The target was a SnoaL-like domain protein from an unclassified Amycolatopsis, possibly one domain of a longer chain. Its site was a largely helical surface bordered by strands and loops, and the binder was an antibody Fv. All structures and binding outcomes described here were computed, not measured.

Target sequence: METVAEQFNARINAHDLTGLGRLMSDDHRFVDTGGNVVAGKRACLAAWSEFFVAFPEYRNVVDSVTTEGSRISITGHSICPGHPALEGPARWTAVISADELVAEWHVQQG

Starting Fv: VH: QVQLQQSGAELVKPGASVKLSCKASGYTDEYVPTYWVKQRPGQGLEWIGEIFPEDGEANFNEKFKSKATLTVDKSSSTAYMQLSSLTSEDSAVYYCTRRAAKSYWGQGTLVTVSA VL: DIQMTQSPASLSVSVGETVTITCRASENSVYGLAWYQQKQGKSPQLLVYANSRLADGVPSRFSGSGSGTQYSLKINSLQSEDFGSYYCQHKDYTQFTFGGGTKLEIK

Folding the sequences together gives this model.
């Protein structure tokens, strides 16, 4: 079985808002590459909804996955044809809650 | 398809308040906010704020934070904007809009503030 | 706060000419830059989003370009229905900002 972080990334690649919502804790947080925070499940889903509209070809490619306690780190790279600012090496860190939901999704440039 | 129907023109006195409505019909995504935009005669577009139908949370342009109050009635799919302490500077057309894969705009509501 | 500088403020041109309108933003846009057209007496309409993606039904003579803080809208072979006002628009997670606008008039 894939980790919940890998499942979350698969929902990003599928542009699946319902699937993302099922994997988020109610107090879910998103942290972007600039350190900006979107707090709350509804706010994060609204941000993903607009992102999928803007960038329908965006996807993340997974190279490796490391688990350390309640944190799961994914390294890889992002692809988005025509949008080089969204492409390149990246690291995604998921903080996992006790009920196996994603409490935080943090994106860093690799 | 989505349609946004706005309330009719308002003629109001300085110092009064007015409440404008924007009713959405057709398919709408619960995560897409309703945006409110001001346009004075011969002037450009100014964003006032946005409101999310799911939880009624709003974000504002700081310029309008004390002027405008945004609310939403989920059961009727209607967003509201109340403008308070009206002055002649508030005379404008006010639009509501929603944007997803397409952009949907109401027809605009003219507010005239006249002594 | 995001600073938006749109130029020119107005432009007189003839049908068949090529027009370029520019927009500078003080910060990158999370969702990319958008362009709107507004004809006299009408509601605005989306032309371009995500910097360069044409909205449905927009003729191919319109094109958007740019990234980061510098953006352009180009109209090739201007048609009579293209006259009106044009606005760039920036958005982050919580703030939505229009440029000052460009009025495109018949010469």
């Amino acid at each position: 079985m894939e980790t919940v972080a890998e499942q979350f990334n698969a929902r990003i690649n599928a542009h699946d808002l319902t699937g993302l919502g099922r994997l988020m804790s109610d107090d879910h947080r998103f942290v972007d590459t600039g350190g900006n925070v979107v707090a709350g499940k509804r706010a994060c889903l609204a941000a993903w909804s607009e992102f999928f509209v803007a960038f329908p070809e965006y996807r993340n490619v997974v190279d490796s996955v490391t688990t350390e306690g309640s944190r799961i780190s994914i390294t890889g790279h992002s692809i988005c044809p025509g949008h080089p600012a969204l492409e390149g090496p990246a690291r995604w860190t998921a903080v996992i809650s006790a009920d196996e939901l994603v409490a935080e999704w943090h994106v860093q440039q690799g | 398809q989505v349609q946004l129907q706005q309330s009719g023109a308002e003629l109001v006195k300085p110092g009064a308040s007015v409440k404008l409505s924007c009713k959405a019909s057709g398919y709408t995504d619960e995560y897409v906010p309703t945006y409110w935009v001001k346009q004075r005669p011969g002037q450009g577009l100014e964003w006032i704020g946005e409101i999310f139908p799911e939880d009624g949370e709003a974000n504002f342009n700081e310029k309008f934070k004390s002027k405008a109050t945004l609310t939403v009635d989920k059961s009727s799919s209607t967003a509201y904007m109340q403008l308070s302490s009206l002055t002649s500077e508030d005379s404008a057309v006010y639009y509501c809009t929603r944007r997803a894969a397409k952009s949907y705009w109401g027809q605009g509501t003219l507010v005239t503030v006249s002594a | 706060d995001i600073q938006m500088t749109q130029s020119p403020a107005s432009l007189s041109v003839s049908v068949g000419e090529t027009v370029t309108i520019t927009c500078r933003a003080s910060e990158n846009s999370v969702y990319g830059l958008a362009w709107y057209q507004q004809k006299q007496g009408k509601s605005p309409q989306l032309l371009v989003y995500a910097n360069s993606r044409l909205a449905d039904g927009v003729p191919s003579r319109f094109s958007g370009s740019g990234s980061g803080t510098q953006y352009s809208l180009k109209i090739n072979s201007l048609q009579s229905e293209d006259f009106g006002s044009y606005y760039c628009q920036h958005k982050d997670y919580t703030q939505f900002t229009f440029g000052g606008g460009t009025k495109l008039e018949i010469k």

Numbering runs sequentially along each chain, and binder residues are marked VH or VL. The target's helices presented charged R42 and E50 among nonpolar residues such as A46, A47 and A54, with D32 and V38 on strands and F55, P56 and H83 in loops. Each design was compared with the parent, the best design so far, and its edits were carried forward only if it became the new parent.

The first design was VH E57Y + VL K91R. VH E57 had formed a salt bridge with target R42, while VL K91 both packed against and paired with target E50. In silico, the edits lowered affinity sharply. The arginine kept the bridge to E50, but the tyrosine only packed on R42. Losing a charge partner for R42 may have been costly, though neither edit was tested alone.

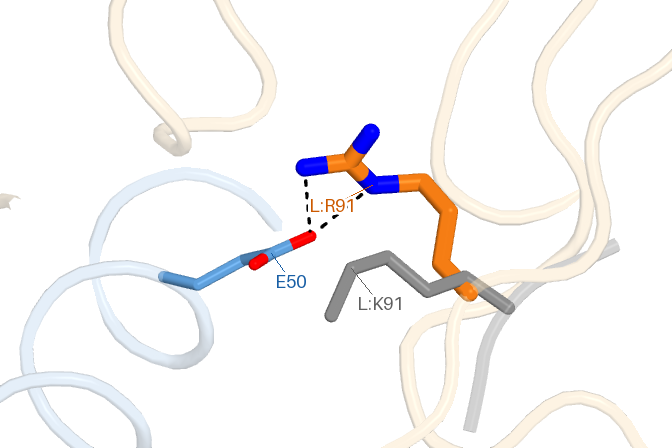
VL K91R beside target E50, with the old side chain gray, the new one orange and target residues blue, as in all close-ups. Here and below, any dashes link polar atoms that lie close in one sampled model; only those that persist from model to model count as bonds in the text.

Next came VH D29Y + VL A50V. The aspartate had grazed target L17 and S49, and the CDR-L2 alanine had rested on target A54 and F55. With these edits, predicted binding was greatly reduced. The tyrosine found no steady partner. The valine added target H83 to its contacts, but VL Y49 left target A54, suggesting that a branched side chain disturbed a close fit.

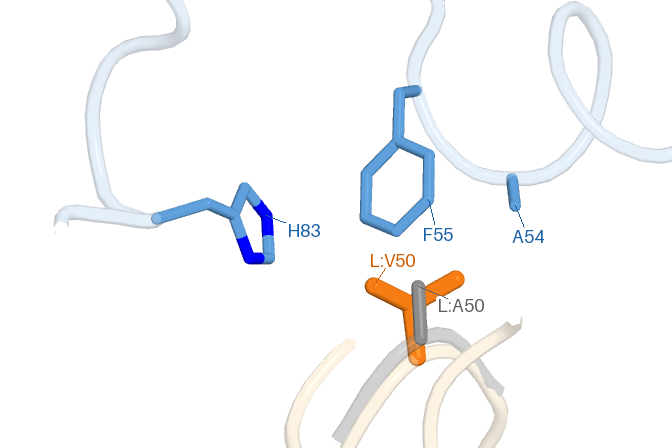
VL A50V with target A54, F55 and H83.

In VH E30P + VH R99G, the CDR-H1 glutamate had made no steady contact, whereas the CDR-H3 arginine had a salt bridge to target E50. Modelled binding went up, and this design became the parent. The bridge was gone, but the backbone of VH A100 and A101 now hydrogen-bonded to E50, and VH D29 to target S49. Glycine may have let CDR-H3 settle closer, while proline, itself not in contact, may have stiffened CDR-H1. Their contributions could not be separated.

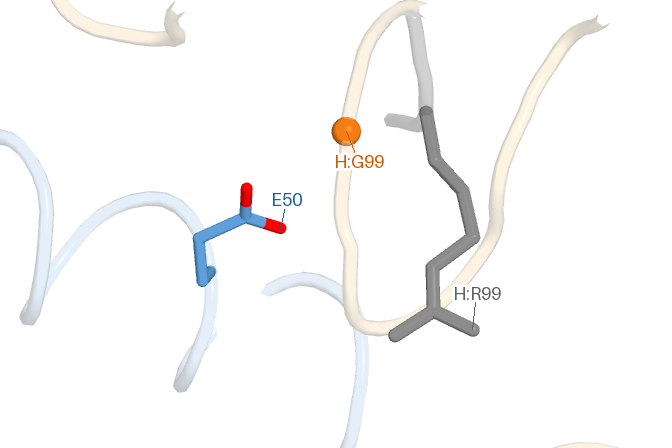
VH R99G near target E50.

VH D55Q + VH A101R changed an aspartate that bridged to target R42 and an alanine that packed on target E50 and A54, with a backbone hydrogen bond to E50. The predicted direction of binding was steeply downward. Glutamine only brushed R42, arginine barely reached target V53, and the CDR-H3 backbone bonds to E50 disappeared. Weakened contacts at both charged target residues probably explained the fall.

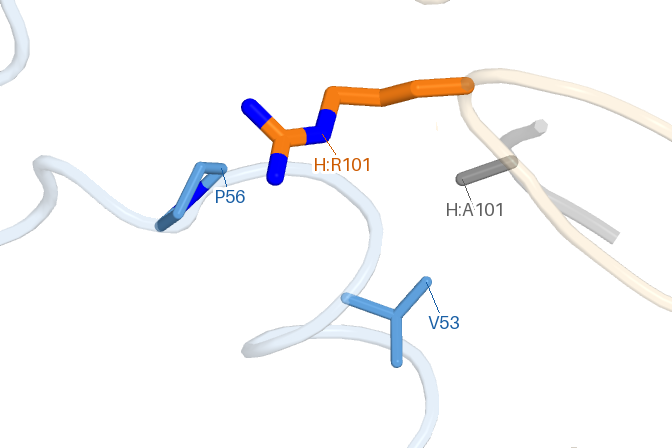
VH A101R with target V53 and P56, the old binder laid onto the new pose.

Before VH K102E + VL R53H, the lysine had packed on target V53, and the arginine had packed on target P56 and bridged to target E57. The edited complex was expected to form less readily. Glutamate made no steady contact, histidine only skimmed target H83, and the backbone bonds to target E50 were lost. Removing positive charge and adding an acid may have suited this acidic part of the target poorly.

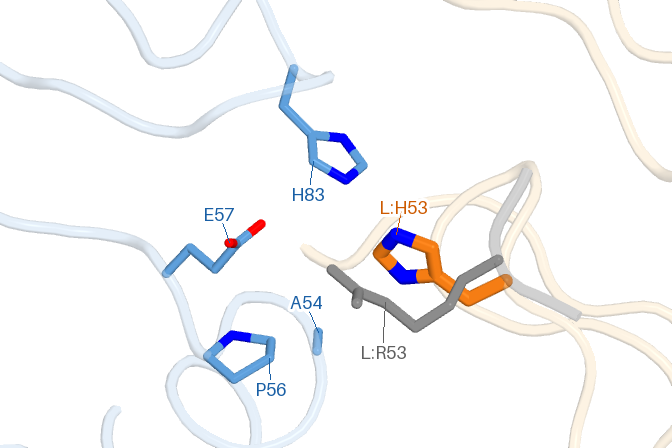
VL R53H with target A54, P56, E57 and H83.

VH F52K + VL Y31D replaced a phenylalanine lying on target R42 and A46 and a tyrosine lying on target A47, E50 and F51. The prediction was strongly affinity-reducing. The Fv adopted a different pose, with the lysine near the like charge of target R11 and the aspartate against target L17. Charged side chains presumably could not replace broad rings against the helical surface.

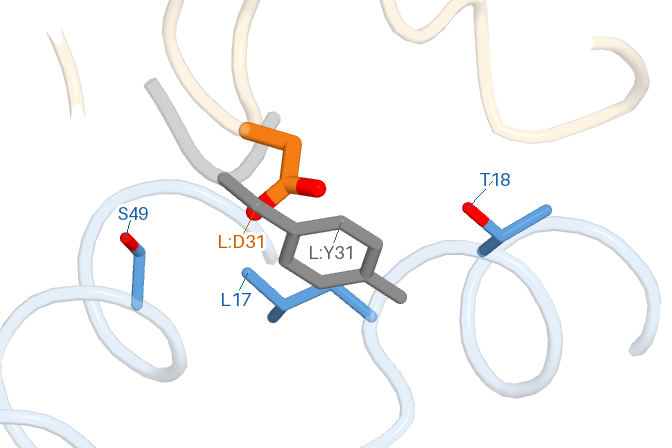
VL Y31D with target L17, T18 and S49, the old binder laid onto the new pose.

VL S52I + VL R53Y altered CDR-L2, where serine had just reached target H83 and arginine had engaged target P56 and E57. In silico, affinity was essentially unchanged, and the parent stayed. Isoleucine packed on target G82 and H83, while tyrosine packed on and hydrogen-bonded to H83. These contacts plausibly offset the lost salt bridge, which the lighter touch of histidine may have failed to do.

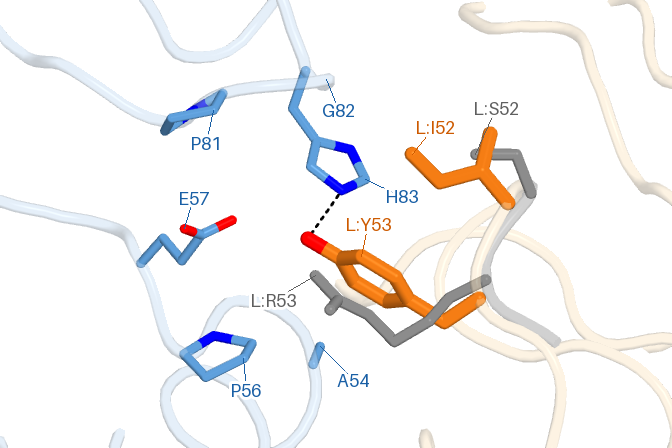
VL R53Y + VL S52I with target A54, P56, E57, P81, G82 and H83.

VH D55R + VL Y93F changed an acidic partner of target R42 and a CDR-L3 tyrosine that hydrogen-bonded to target D32 and packed on D32, N36, V38 and A47. Predicted binding was much reduced. No reliable pose emerged, so the explanation rested on chemistry alone: arginine would repel R42, and phenylalanine lacked the hydroxyl to bond with D32.

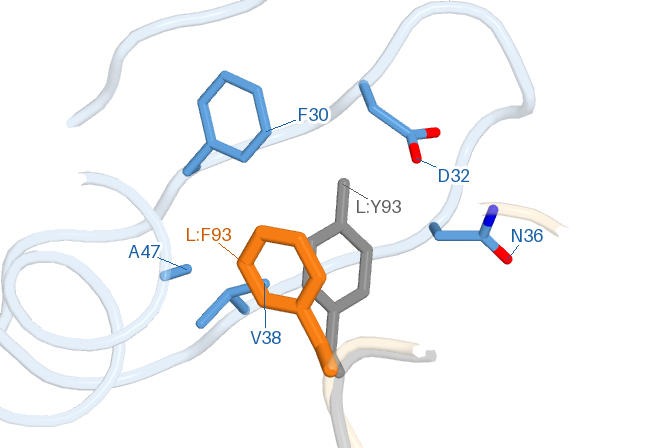
VL Y93F with target F30, D32, N36, V38 and A47, the variant laid onto the parent's pose.

VL Y31L + VL Y93I replaced the tyrosines that met at target A47, one extending to E50 and F51 and the other to the strands. Computed binding went down markedly. The complex could not be placed with confidence. Aliphatic side chains retained hydrophobicity, but perhaps this surface also needed flat rings or hydroxyl groups.

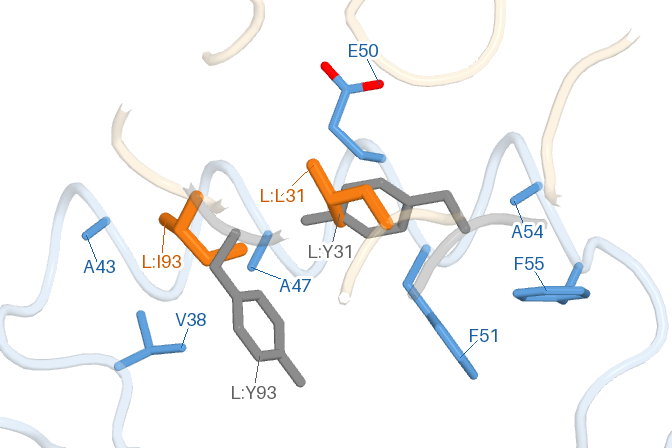
VL Y93I + VL Y31L with target V38, A43, A47, E50, F51, A54 and F55.

In VH Y31P + VL G32T, the tyrosine had covered target L17, L45 and A46, and the glycine had lightly touched target F55. Predicted binding moved far downward, and the pose was uncertain. Proline could hardly span the same nonpolar patch, and threonine may have crowded the space by F55.

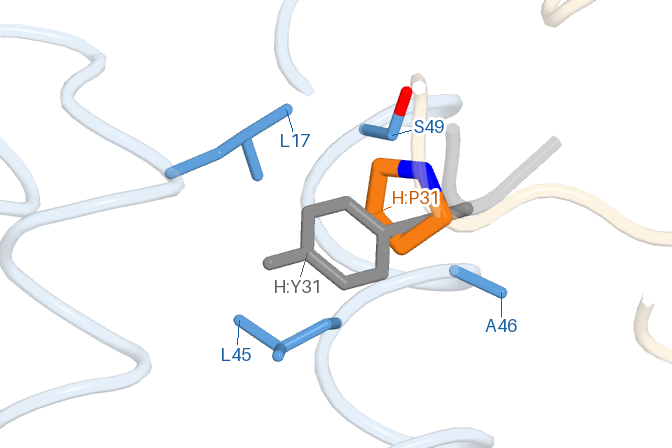
VH Y31P with target L17, L45, A46 and S49.

VH F52W + VL A50L enlarged residues that had packed on target R42 and A46 and on target A54 and F55, respectively. The complex was predicted to form far less readily, and no dependable pose was found. Crowding was a plausible cause, consistent with the earlier valine at VL 50, although tryptophan could also have contributed.

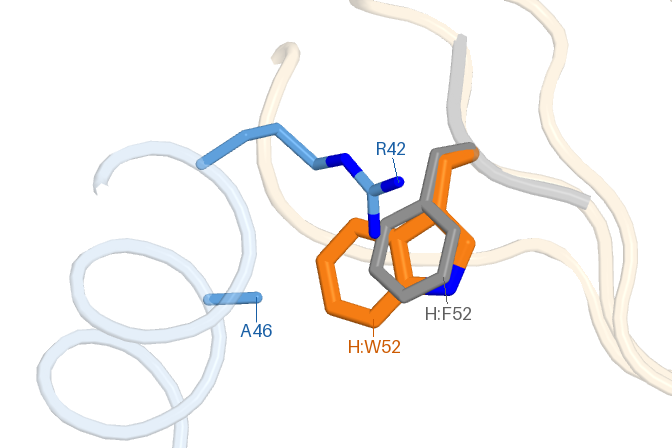
VH F52W with target R42 and A46, the variant laid onto the parent's pose.

VH G99Y + VH A101F put rings into CDR-H3, where glycine had grazed target E50 and alanine had contacted target E50 and A54. The prediction was roughly affinity-neutral, so the parent stood. Tyrosine brushed E50 and target V53. Phenylalanine packed on A54 without the backbone bond to E50, while VH Y35 gained a hydrogen bond to E50. The loop apparently accommodated bulk by trading contacts, so size alone was unlikely to explain the result with arginine at VH 101.

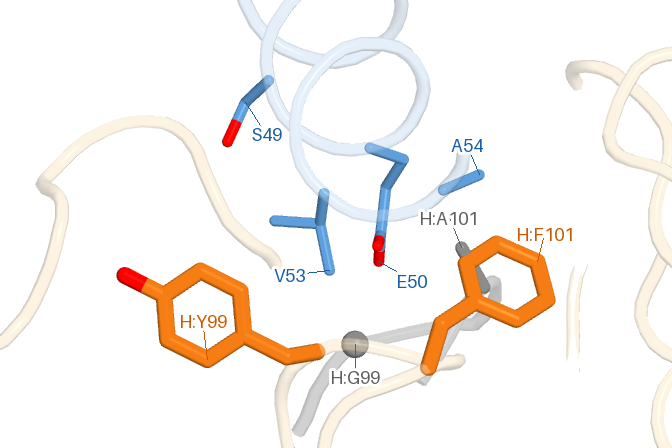
VH A101F + VH G99Y with target S49, E50, V53 and A54.

VH D29S + VH G99R shortened the aspartate bonded to target S49 and restored arginine where glycine had skimmed target E50. In silico, affinity fell. Serine made no steady contact, and the salt bridge to E50 returned as the CDR-H3 backbone bonds vanished. The bridge seemed insufficient to cover the combined losses.

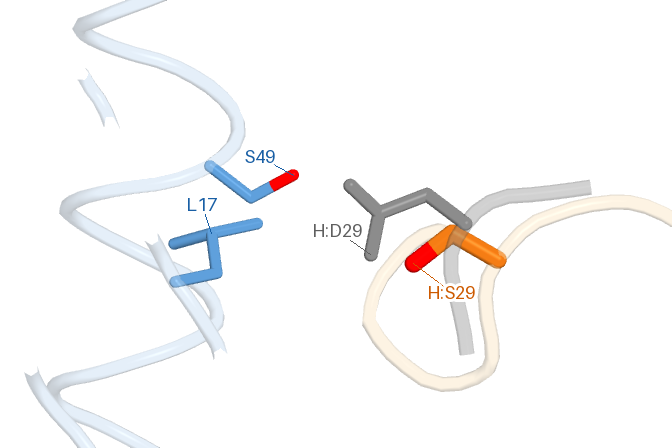
VH D29S with target L17 and S49.

VH F52Y + VH G99R paired the same reversion beside target E50 with a hydroxyl on the ring touching target R42 and A46. Predicted binding was about maintained, and the parent was kept. Tyrosine preserved the ring's contacts, while the salt bridge again replaced the backbone bonds and VH D29 lost its bond to target S49. Arginine at VH 99 was therefore tolerable in this setting, which cautioned against crediting glycine alone for the earlier gain.

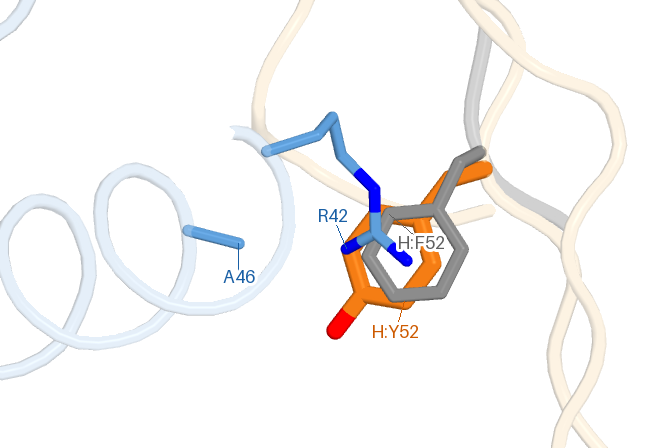
VH F52Y with target R42 and A46.

VH E57K + VH A100P changed a glutamate bridged to target R42 and an alanine whose backbone bonded to target E50. Modelled binding went down. Lysine barely met R42, and proline had no steady contact. Both changes offered likely reasons, since lysine shares arginine's charge and proline has no backbone NH to donate.

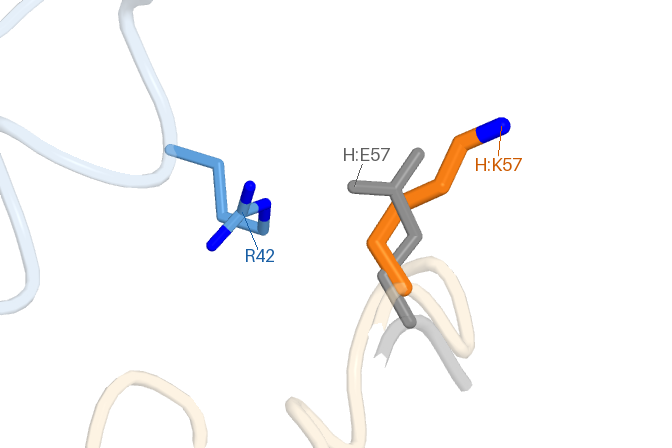
VH E57K beside target R42.

In VH P33A + VL D92S, the proline had only brushed target E50, and the aspartate had had no steady partner. The predicted direction was upward, and this design became the parent. Neither new residue made steady contact, though VH A101 gained packing on target V53 and VH Y31 left target L17. The contacts did not clearly explain the gain; loop relaxation or less negative charge facing an acidic surface were possibilities.

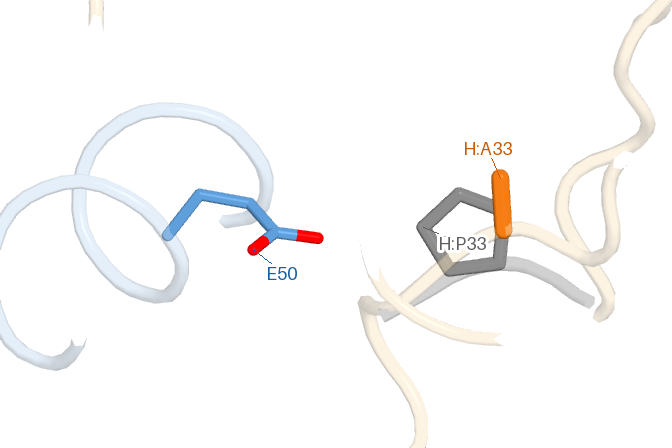
VH P33A near target E50.

That design was the best overall, carrying VH E30P + VH P33A + VH R99G + VL D92S. Its interface was modelled with confidence, and it was predicted to bind far better than the start.

Final Fv: VH: QVQLQQSGAELVKPGASVKLSCKASGYTDPYVATYWVKQRPGQGLEWIGEIFPEDGEANFNEKFKSKATLTVDKSSSTAYMQLSSLTSEDSAVYYCTRGAAKSYWGQGTLVTVSA VL: DIQMTQSPASLSVSVGETVTITCRASENSVYGLAWYQQKQGKSPQLLVYANSRLADGVPSRFSGSGSGTQYSLKINSLQSEDFGSYYCQHKSYTQFTFGGGTKLEIK

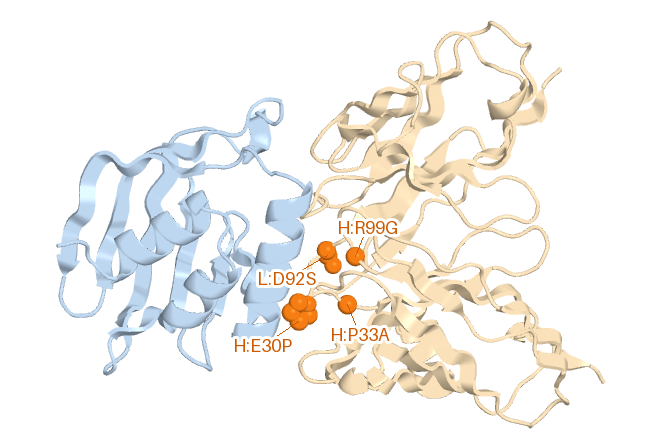
The final complex, with the target pale blue, the binder pale orange and side chains that differ from the start as orange spheres.

Taken together, the predictions favored acids at VH 55 and 57 around target R42, and aromatic residues along the helical face: tyrosine at VH 31 and VL 31, and phenylalanine or tyrosine at VH 52. They favored tyrosine at VL 93 to reach target D32, and small residues at VL 50 and 32 beside target F55. Target E50 accepted either CDR-H3 backbone bonds or a salt bridge, while VL 53 could use arginine toward target E57 or, alongside VL I52, tyrosine toward target H83. The gains came with edits to residues that ended up making little or no direct contact. Because edits always came in pairs, the warnings remained inferences, but the predictions argued against removing or reversing the charges facing R42, stripping the contacting rings, enlarging VL 50 or putting proline at VH 100.